# Editing a nanobody against a phage head closure protein

The target is a phage head closure protein from Eubacteriales, possibly a single domain of it. The modelled binding site consists mostly of β-strands, with an adjoining short helix and loop.

Target sequence: MRVSRLNHRVTIQRYAEYEDDHGISREGWVDLKTVWCSMNNLYGKEYWEAKQYSAENTIEFVIRYNACKDLSVNGYRLKQGNRLFNITSIDNVQYNNEMLKIKAIEVIA

Starting nanobody (VHH) sequence: QVKLQESGGGLVQPGESLTLSCAVSVRVDTILSIGWYRQAPGKQREMVASITSDGLLDYLDSVKGRFTVSRDNTKNTVKLQMNSLKPEDTAIYYCNALYERNGRARQYWGQGTQVTVSS

Structure prediction before any mutation:
């Protein structure tokens, strides 16, 4: 039941087109903004439920609701240093739109 | 398709102020994120300040309290007010925009404007 403090930084990326140094059109993930978050592993019942789908390594990020209002599962992902996370769900944990709970699975190279 | 033109750079003394401006060829309030990056010689380009379509601001820690990013929807410009300039702020400053149309996003860069703070 304990809400972790927002003491980590995470970069929200958007999938986008861009032109490389040689004038060639490319596609890829570009940084949109970096926001404060909490990060938590799944535990207890939720961990075991996720394990049934090989998703027990899901990380739960919590950010303020207005930190990225257009955030979506499609076209967005999270980056922290060299770690990349594919978003699987976004949930408004407060009825007053105070926080977003983001579940994401780390991409293992 | 989206064109960005920076202006306002120059040579200043430490402690002085400059205002950078970026003229944008599309409405600035339709851009997903727009802001300023800088690159000093031999260093990687870094985000300095940005503003999203919904008005959220982000700043590099070392410029917080000294720099202010803003947009003017009537003049179709984005500005960076730089106060209390330091020699370490010396860099080429680039306007950058992430524009979304029909669910597809594309990143654009300006040509850059030089800011030099004498030591």
């Amino acid at each position: 039941m304990r809400v972790s403090r927002l003491n980590h930084r995470v970069t929200i990326q958007r999938y986008a087109e861009y032109e490389d140094d040689h004038g060639i059109s490319r596609e890829g993930w570009v940084d949109l903004k970096t926001v404060w978050c909490s990060m938590n592993n799944l535990y207890g019942k939720e961990y075991w439920e996720a394990k049934q789908y090989s998703a027990e390594n899901t990380i739960e990020f919590v950010i303020r609701y207005n930190a990225c209002k257009d955030l979506s599962v499609n076209g967005y992902r999270l980056k922290q240093g060299n770690r990349l996370f594919n978003i699987t769900s976004i949930d408004n944990v407060q009825y007053n739109n105070e926080m977003l709970k983001i579940k994401a699975i780390e991409v293992i190279a | 398709q989206v064109k960005l033109q920076e202006s306002g750079g120059g040579l200043v003394q430490p402690g002085e102020s400059l205002t950078l401006s970026c003229a944008v060829s599309v409405r600035v309030d339709t851009i997903l994120s727009i802001g300023w990056y800088r690159q000093a010689p031999g260093k990687q380009r870094e985000m300095v300040a940005s503003i999203t379509s919904d008005g959220l601001l982000d700043y590099l820690d070392s410029v917080k309290g000294r720099f202010t990013v803003s947009r003017d929807n009537t003049k179709n410009t984005v500005k960076l007010q730089m106060n209390s300039l330091k020699p370490e702020d010396t860099a080429i400053y680039y306007c950058n925009a992430l524009y979304e149309r029909n669910g597809r996003a594309r990143q654009y860069w300006g040509q850059g404007t030089q800011v030099t703070v004498s030591s």

Numbering is sequential along each chain, with no antibody scheme applied. All structures and binding outcomes here come from calculation, not from experiment.

In the starting model, the nanobody's CDR3 runs along target residues Arg14 to Glu17, while CDR2 faces target Lys33, Ala67 and Lys69. Between them, Leu32 of CDR1 rests against the target's Arg14 and its own Leu32. Each step edits the nanobody and is compared with the baseline, the best design up to that point.

## Step 1: p.Arg104Tyr

With p.Arg104Tyr in CDR3, predicted affinity is essentially unchanged. The arginine forms salt bridges with target Glu17 and Glu27, whereas tyrosine only grazes target Arg14. Those bridges apparently contribute little, perhaps because water competes for the charges. The baseline keeps arginine.

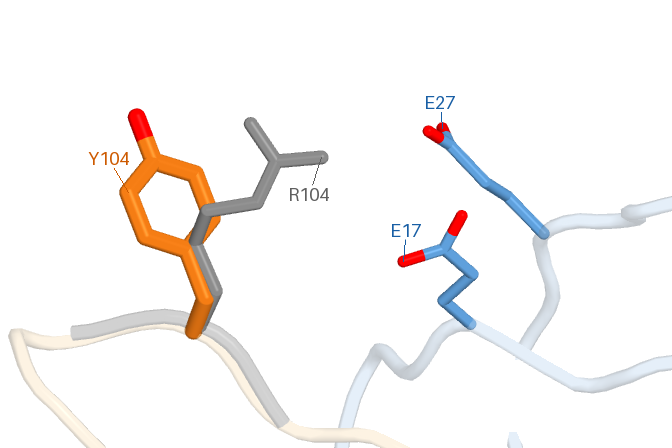
The p.Arg104Tyr edit near target Glu17 and Glu27, with the old side chain gray, the new one orange and target residues blue. Here and below, any dashes link polar atoms that lie close in one sampled model; only those that persist from model to model count as bonds in the text.

## Step 2: p.Asp54Phe/p.Leu98Ala/p.Arg104Ser

The variant p.Asp54Phe/p.Leu98Ala/p.Arg104Ser is expected to be a much weaker binder and is discarded. No reliable binding geometry emerges. In the baseline, Asp54 lies against target Lys69, Leu98 covers target Arg14 and Val30, and Arg104 pairs with the glutamates. Step 1 makes the arginine a less likely cause, but the edits cannot be separated.

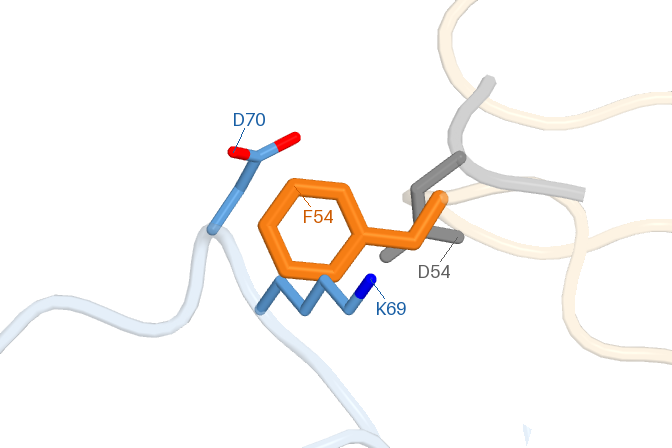
The p.Asp54Phe edit beside target Lys69 and Asp70, with the variant overlaid on the baseline pose.

## Step 3: p.Leu32Trp

The CDR1 edit p.Leu32Trp ranks lower in predicted binding and is dropped. Tryptophan keeps the leucine's contacts with target Arg14 and Leu32 and also reaches target Asp70 and Tyr76. The added contacts do not explain the decline, though the rigid ring may fit this space less comfortably.

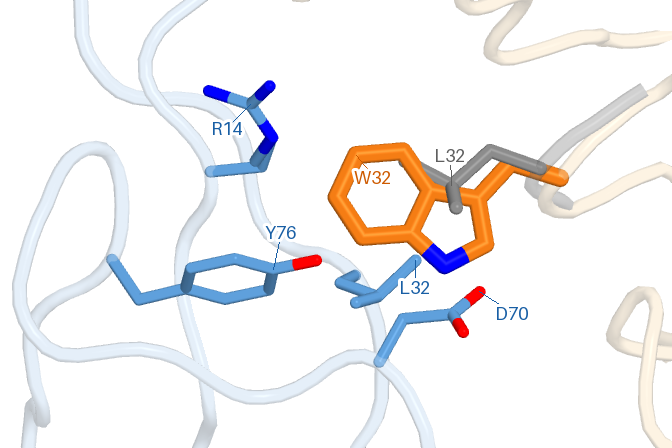
The p.Leu32Trp edit among target Arg14, Leu32, Asp70 and Tyr76.

## Step 4: p.Gln107Arg

Predicted affinity is far lower with p.Gln107Arg, so the baseline stands. Gln107 of CDR3 makes a main-chain hydrogen bond with target Glu17 and leans on target Val30; the arginine variant cannot be placed with confidence. A charged group may be poorly suited to the nonpolar surface around that valine.

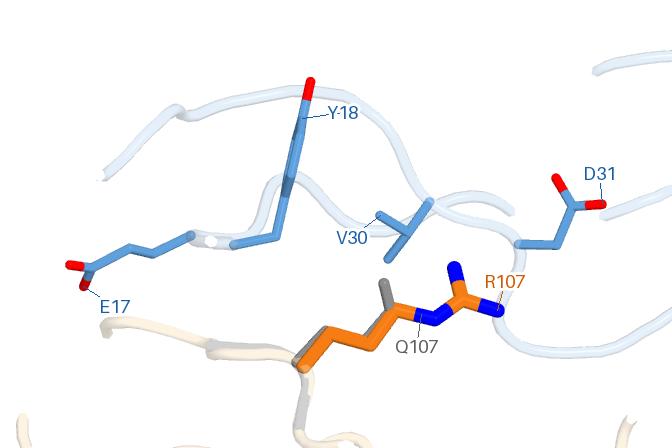
The p.Gln107Arg edit near target Glu17, Tyr18, Val30 and Asp31.

## Step 5: p.Thr52Ser/p.Ser53Arg

The CDR2 pair p.Thr52Ser/p.Ser53Arg comes out ahead in the prediction and becomes the baseline. Where threonine rests against target Lys33, serine hydrogen-bonds to it. Position 53 goes from brushing target Asp70 to forming a salt bridge with it.

Nearby, nanobody Leu32 now touches Asp70, and nanobody Asp54 gains a hydrogen bond to the target's Lys69 backbone, although it also approaches the like-charged Asp70. Both edits supply plausible polar partners, and this step cannot divide the credit.

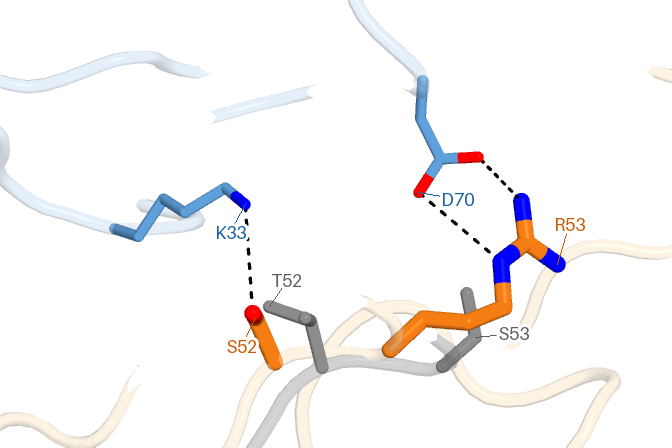
The p.Thr52Ser/p.Ser53Arg edits with target Lys33 and Asp70.

## Step 6: p.Leu32Thr/p.Ala105Tyr

Combining p.Leu32Thr/p.Ala105Tyr is computed to be highly unfavorable, and neither edit is kept. The model finds no convincing complex. Baseline Leu32 touches target Arg14 and Asp70, while Ala105 sits against target Arg14 and Ala16 and bonds, backbone to backbone, with Glu17. Threonine offers less nonpolar surface and tyrosine may crowd the strand; either could be responsible.

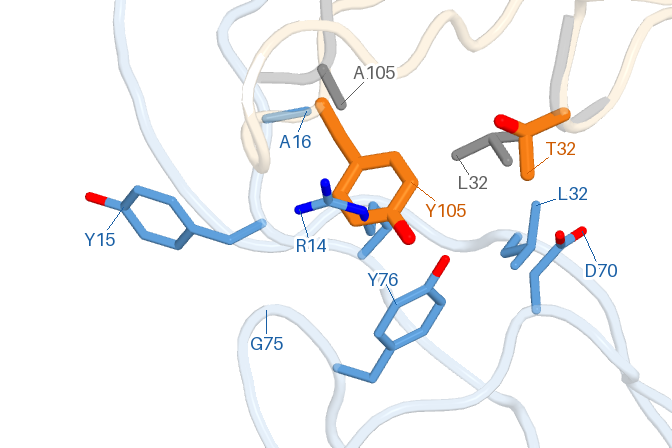
The p.Leu32Thr/p.Ala105Tyr variant overlaid on the baseline pose, near target Arg14, Ala16, Asp70 and Tyr76.

## Step 7: p.Asp58Asn

With p.Asp58Asn in CDR2, the nanobody is expected to be a stronger binder, and the edit is carried forward. Asp58, paired with target Arg9 in the starting model, by now only skims Arg9 and Thr34. Asparagine settles against target Thr34 and hydrogen-bonds to its backbone, while nanobody Ser33 gains a bond to the backbone of target Leu32. An amide can donate a hydrogen bond where a carboxylate cannot, which probably suits this strand.

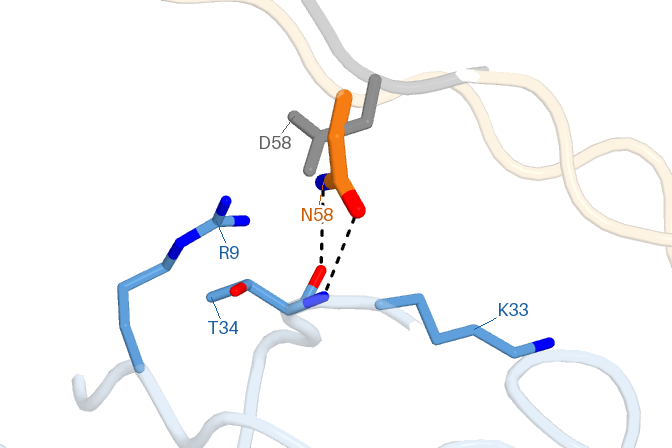
The p.Asp58Asn edit near target Arg9, Lys33 and Thr34.

## Step 8: p.Arg53Gly/p.Asp54Leu

The variant p.Arg53Gly/p.Asp54Leu falls far behind in the prediction and is set aside. Glycine gives up the salt bridge to target Asp70 and finds no lasting partner. Leucine still touches target Lys69, but lacks the aspartate's hydrogen bond to that backbone and the salt bridge it makes with target Lys33 in the current baseline.

Nanobody Ser52 also loses Lys33, and Ser33 loses its bond to target Leu32. These wider losses suggest that the CDR2 contacts support one another.

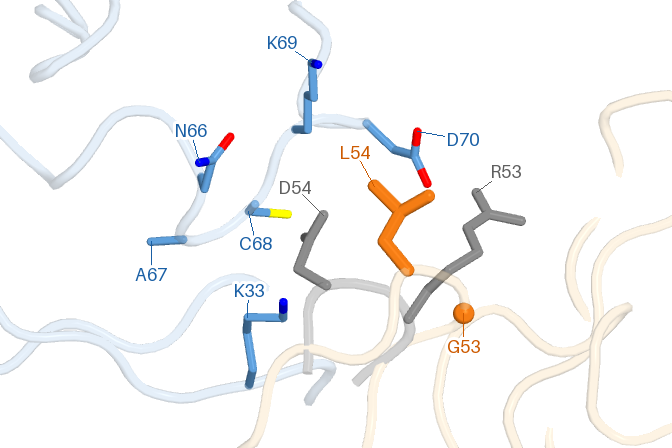
The p.Arg53Gly/p.Asp54Leu edits near target Lys33, Lys69 and Asp70.

## Step 9: p.Asp54Thr/p.Leu98Ile/p.Arg106His

Predicted affinity is much lower for p.Asp54Thr/p.Leu98Ile/p.Arg106His, which is not retained. Its placement on the target is uncertain. The edits remove the Asp54 charge facing target Lys33, reshape the side chain covering target Arg14, Val30 and Leu32, and replace an arginine paired with target Glu17. Any of these could matter.

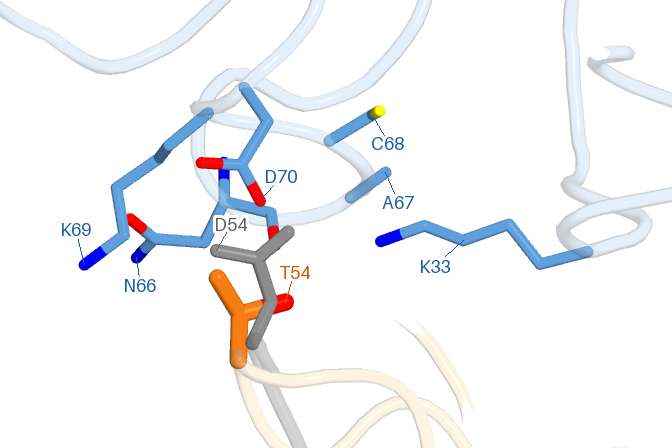
The p.Asp54Thr edit near target Lys33, Lys69 and Asp70, with the variant superimposed on the baseline pose.

## Step 10: p.Asp54Tyr

On its own, p.Asp54Tyr is expected to give a far weaker binder, and aspartate stays. Tyrosine lies against target Lys69 and Asp70, and nanobody Leu56 picks up target Asn66 and Lys69. However, the Lys33 salt bridge and the Lys69 backbone bond disappear, along with the neighboring serine contacts lost in step 8. A small, acidic side chain appears to organize this region in a way that an aromatic ring cannot.

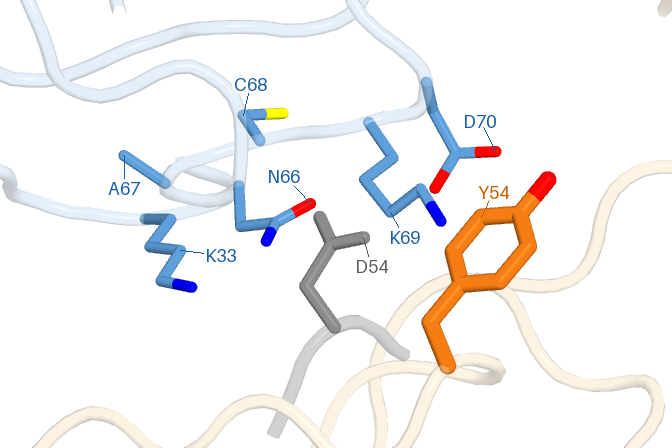
The p.Asp54Tyr edit with target Lys33 and the stretch from Asn66 to Asp70.

## Step 11: p.Ala105Ser

The CDR3 edit p.Ala105Ser is computed to be unfavorable and is left behind. Serine preserves the alanine's contacts with target Arg14, Ala16 and Glu17, and adds a hydrogen bond to Arg14. The contacts alone do not account for the result; one possibility is that stripping water from the hydroxyl costs more than the bond repays.

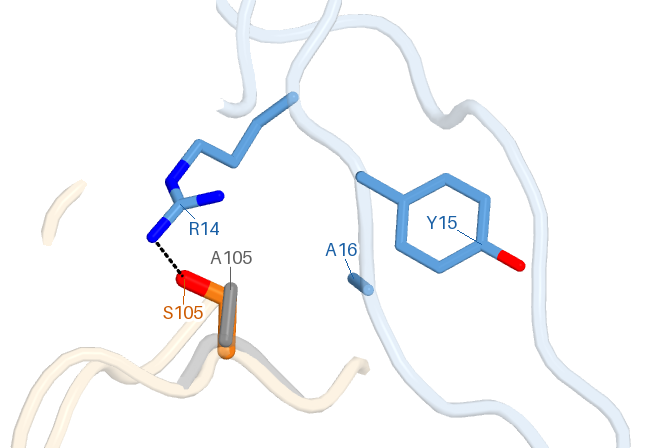
The p.Ala105Ser edit against target Arg14, Tyr15 and Ala16.

## Step 12: p.Ala105Tyr/p.Gln107Asp

The pair p.Ala105Tyr/p.Gln107Asp ranks far lower in predicted binding and is rejected. No dependable arrangement of the complex is found. Both original residues make main-chain hydrogen bonds with target Glu17, and a bulky ring or a new charge could disturb that strand pairing. Neither edit is isolated here.

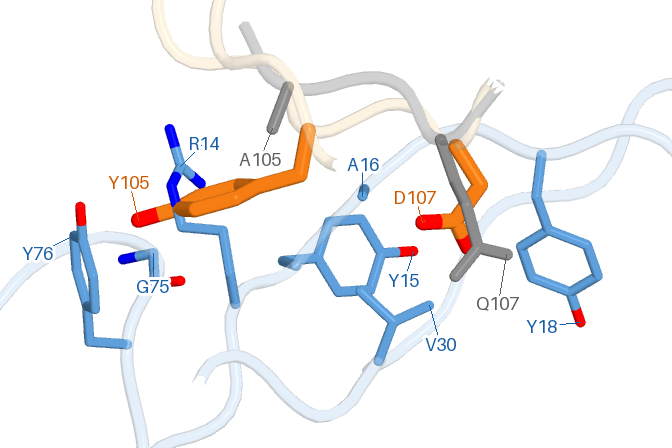
The p.Ala105Tyr/p.Gln107Asp variant laid over the baseline pose, near target Arg14, Ala16, Tyr18 and Val30.

## Step 13: p.Arg53Tyr

With p.Arg53Tyr, predicted affinity is lower, so arginine remains. Tyrosine trades the salt bridge to target Asp70 for contact with target Lys69 and a hydrogen bond to its backbone. Nanobody Asp54 loses those same Lys69 interactions, and Ser52 loses its bond to target Lys33. The ring seems to take over a neighbor's partner while leaving Asp70 without its countercharge.

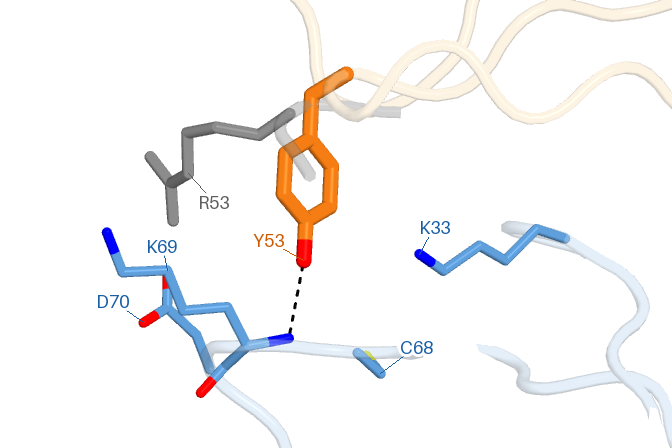
The p.Arg53Tyr edit near target Lys33, Cys68, Lys69 and Asp70.

## Step 14: p.Ser33Arg/p.Leu56Ile/p.Gln107Leu

The variant p.Ser33Arg/p.Leu56Ile/p.Gln107Leu ranks higher in predicted binding and becomes the baseline. In CDR1, the serine's bond to the target's Leu32 backbone gives way to an arginine that bonds to the Asp31 backbone and lies along Leu32. In CDR2, isoleucine keeps the leucine's contact with target Lys33 and adds Ala67, which nanobody Asp54 now touches too.

In CDR3, Leu107 preserves the main-chain bond to target Glu17 and nestles against target Tyr18 and Val30. Better nonpolar contact is a reasonable explanation, but no single edit can be credited.

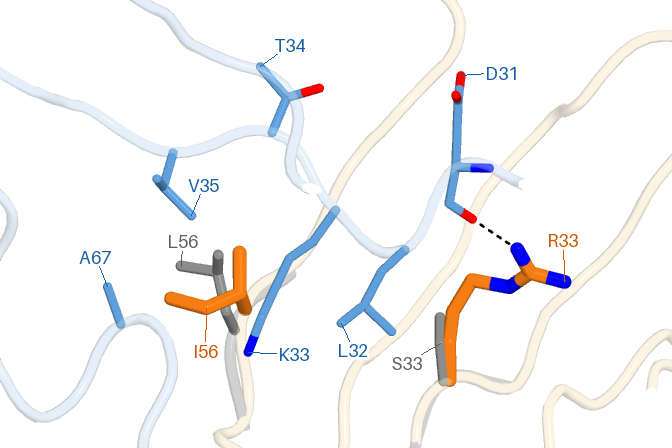
The p.Ser33Arg/p.Leu56Ile edits near target Asp31, Leu32, Lys33 and Ala67.

## Step 15: p.Leu32Arg

Introducing p.Leu32Arg is computed to be strongly unfavorable, and leucine is retained. The leucine rests against target Arg14, whereas the variant has no trustworthy docked position. Repulsion between the arginines is plausible. Since the tryptophan and threonine variants also rank lower, leucine's size and nonpolar character probably matter as well.

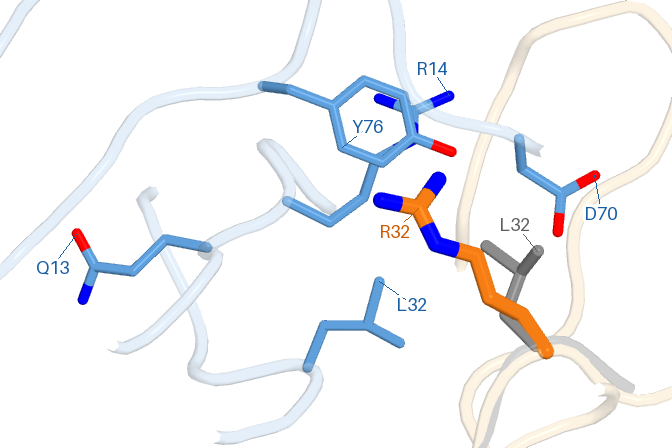
The p.Leu32Arg variant overlaid on the baseline pose, near target Arg14, Leu32, Asp70 and Tyr76.

## Step 16: p.Arg53Ser/p.Ile56Leu/p.Asn58Leu

The CDR2 variant p.Arg53Ser/p.Ile56Leu/p.Asn58Leu comes out behind in the prediction and is not adopted. Ser53 has no steady partner in place of target Asp70, Leu56 keeps target Lys33 but loses Ala67, and Leu58 only brushes target Arg9 and Thr34, without the backbone bond. Nanobody Ser52 fits less closely against Lys33, and Asp54 withdraws from target Ala67 and Cys68. The cost may be spread along the loop.

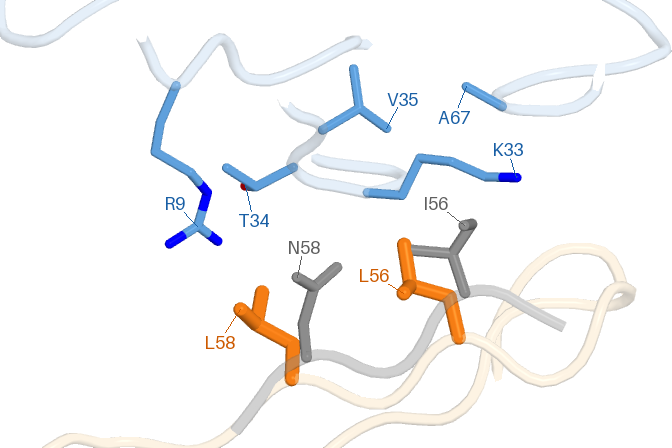
The p.Ile56Leu/p.Asn58Leu edits near target Arg9, Lys33, Thr34 and Ala67.

## Step 17: p.Asp54Ser/p.Asn58Leu

With p.Asp54Ser/p.Asn58Leu, the nanobody is expected to be a much weaker binder, and the baseline holds. The model cannot settle on a credible complex. Serine lacks the charge that pairs with target Lys33, and leucine lacks the amide suited to the target's Thr34 backbone. Step 16 contains Leu58 with a milder decline, which points toward position 54 without proving it.

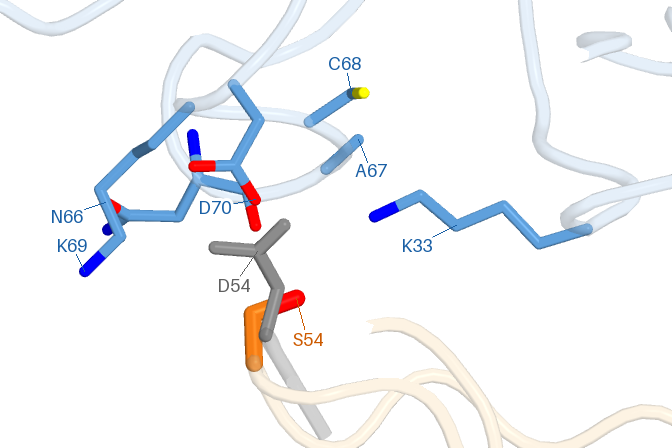
The p.Asp54Ser edit near target Lys33 and Asn66 to Asp70, with the variant placed on the baseline pose.

## Step 18: p.Arg33Gln/p.Ser52Thr/p.Ile56Leu

Predicted affinity is far lower with p.Arg33Gln/p.Ser52Thr/p.Ile56Leu, and the edits are discarded. Gln33 keeps the arginine's contacts with target Asp31 and Leu32, even adding a bond to the Leu32 backbone. Thr52 touches target Lys33 without the serine's hydrogen bond, and Leu56 loses target Ala67. Nanobody Asp54 no longer fits closely against target Ala67, Cys68 and Lys69. These conservative changes may together unseat CDR2, though their separate effects are unknown.

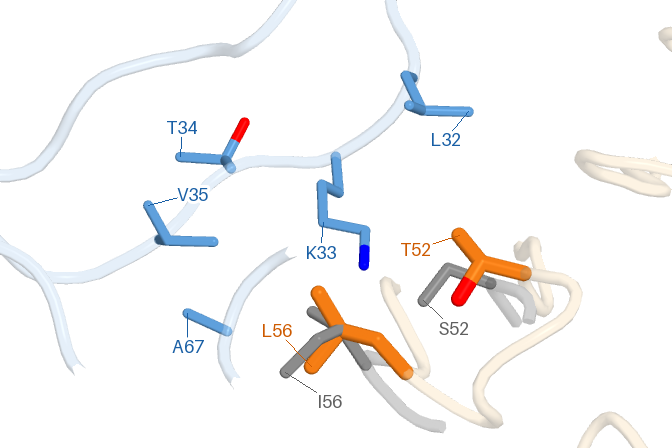
The p.Ser52Thr/p.Ile56Leu edits near target Leu32, Lys33, Thr34 and Ala67.

## The resulting design

The best design is that of step 14, carrying p.Ser33Arg/p.Thr52Ser/p.Ser53Arg/p.Leu56Ile/p.Asp58Asn/p.Gln107Leu. Its predicted affinity is far higher than that of the starting nanobody, and its interface is modelled with confidence.

Final sequence: QVKLQESGGGLVQPGESLTLSCAVSVRVDTILRIGWYRQAPGKQREMVASISRDGILNYLDSVKGRFTVSRDNTKNTVKLQMNSLKPEDTAIYYCNALYERNGRARLYWGQGTQVTVSS

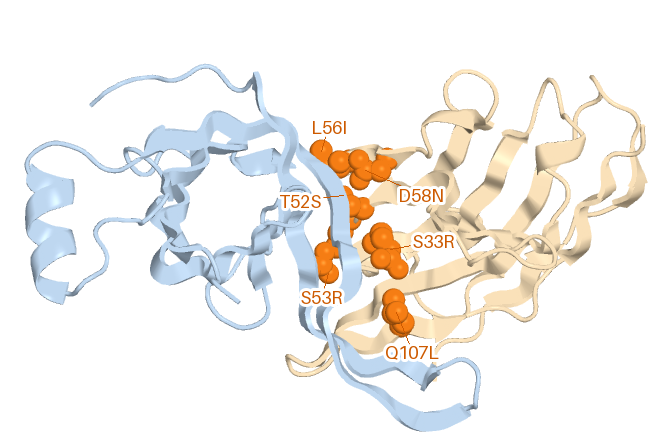
The whole final complex, with the target pale blue, the nanobody pale orange and side chains that differ from the start as orange spheres.

## What this target wants from a binder

In CDR2, the predictions favor precisely placed polar groups. Asp54 pairs with target Lys33 and bonds to the Lys69 backbone, and every variant replacing it falls far behind. Around it, they favor arginine at 53 for target Asp70 and a neutral amide at 58 for the target's Thr34 backbone. Ser52 and Ile56 flank target Lys33, and Arg33 of CDR1 reaches the target's Asp31 backbone, but these three are tested only in combinations.

Around target Arg14, Ala16 and Val30, the predictions favor nonpolar side chains of modest size: leucine at 32, alanine at 105 and, on less direct evidence, leucine at 98 and 107. The main chain at 105 and 107 pairs with target Glu17. Nanobody Glu100 and Arg106 form salt bridges with target Arg14 and Glu17, respectively, although neither is tested alone, and position 104 tolerates tyrosine.

The predictions argue against losing the acid at 54, placing arginine at 32 or 107, and enlarging the side chain at 32 or 105. Extra contacts alone do not raise computed affinity here, and edits that disturb their neighbors' polar bonds tend to lower it.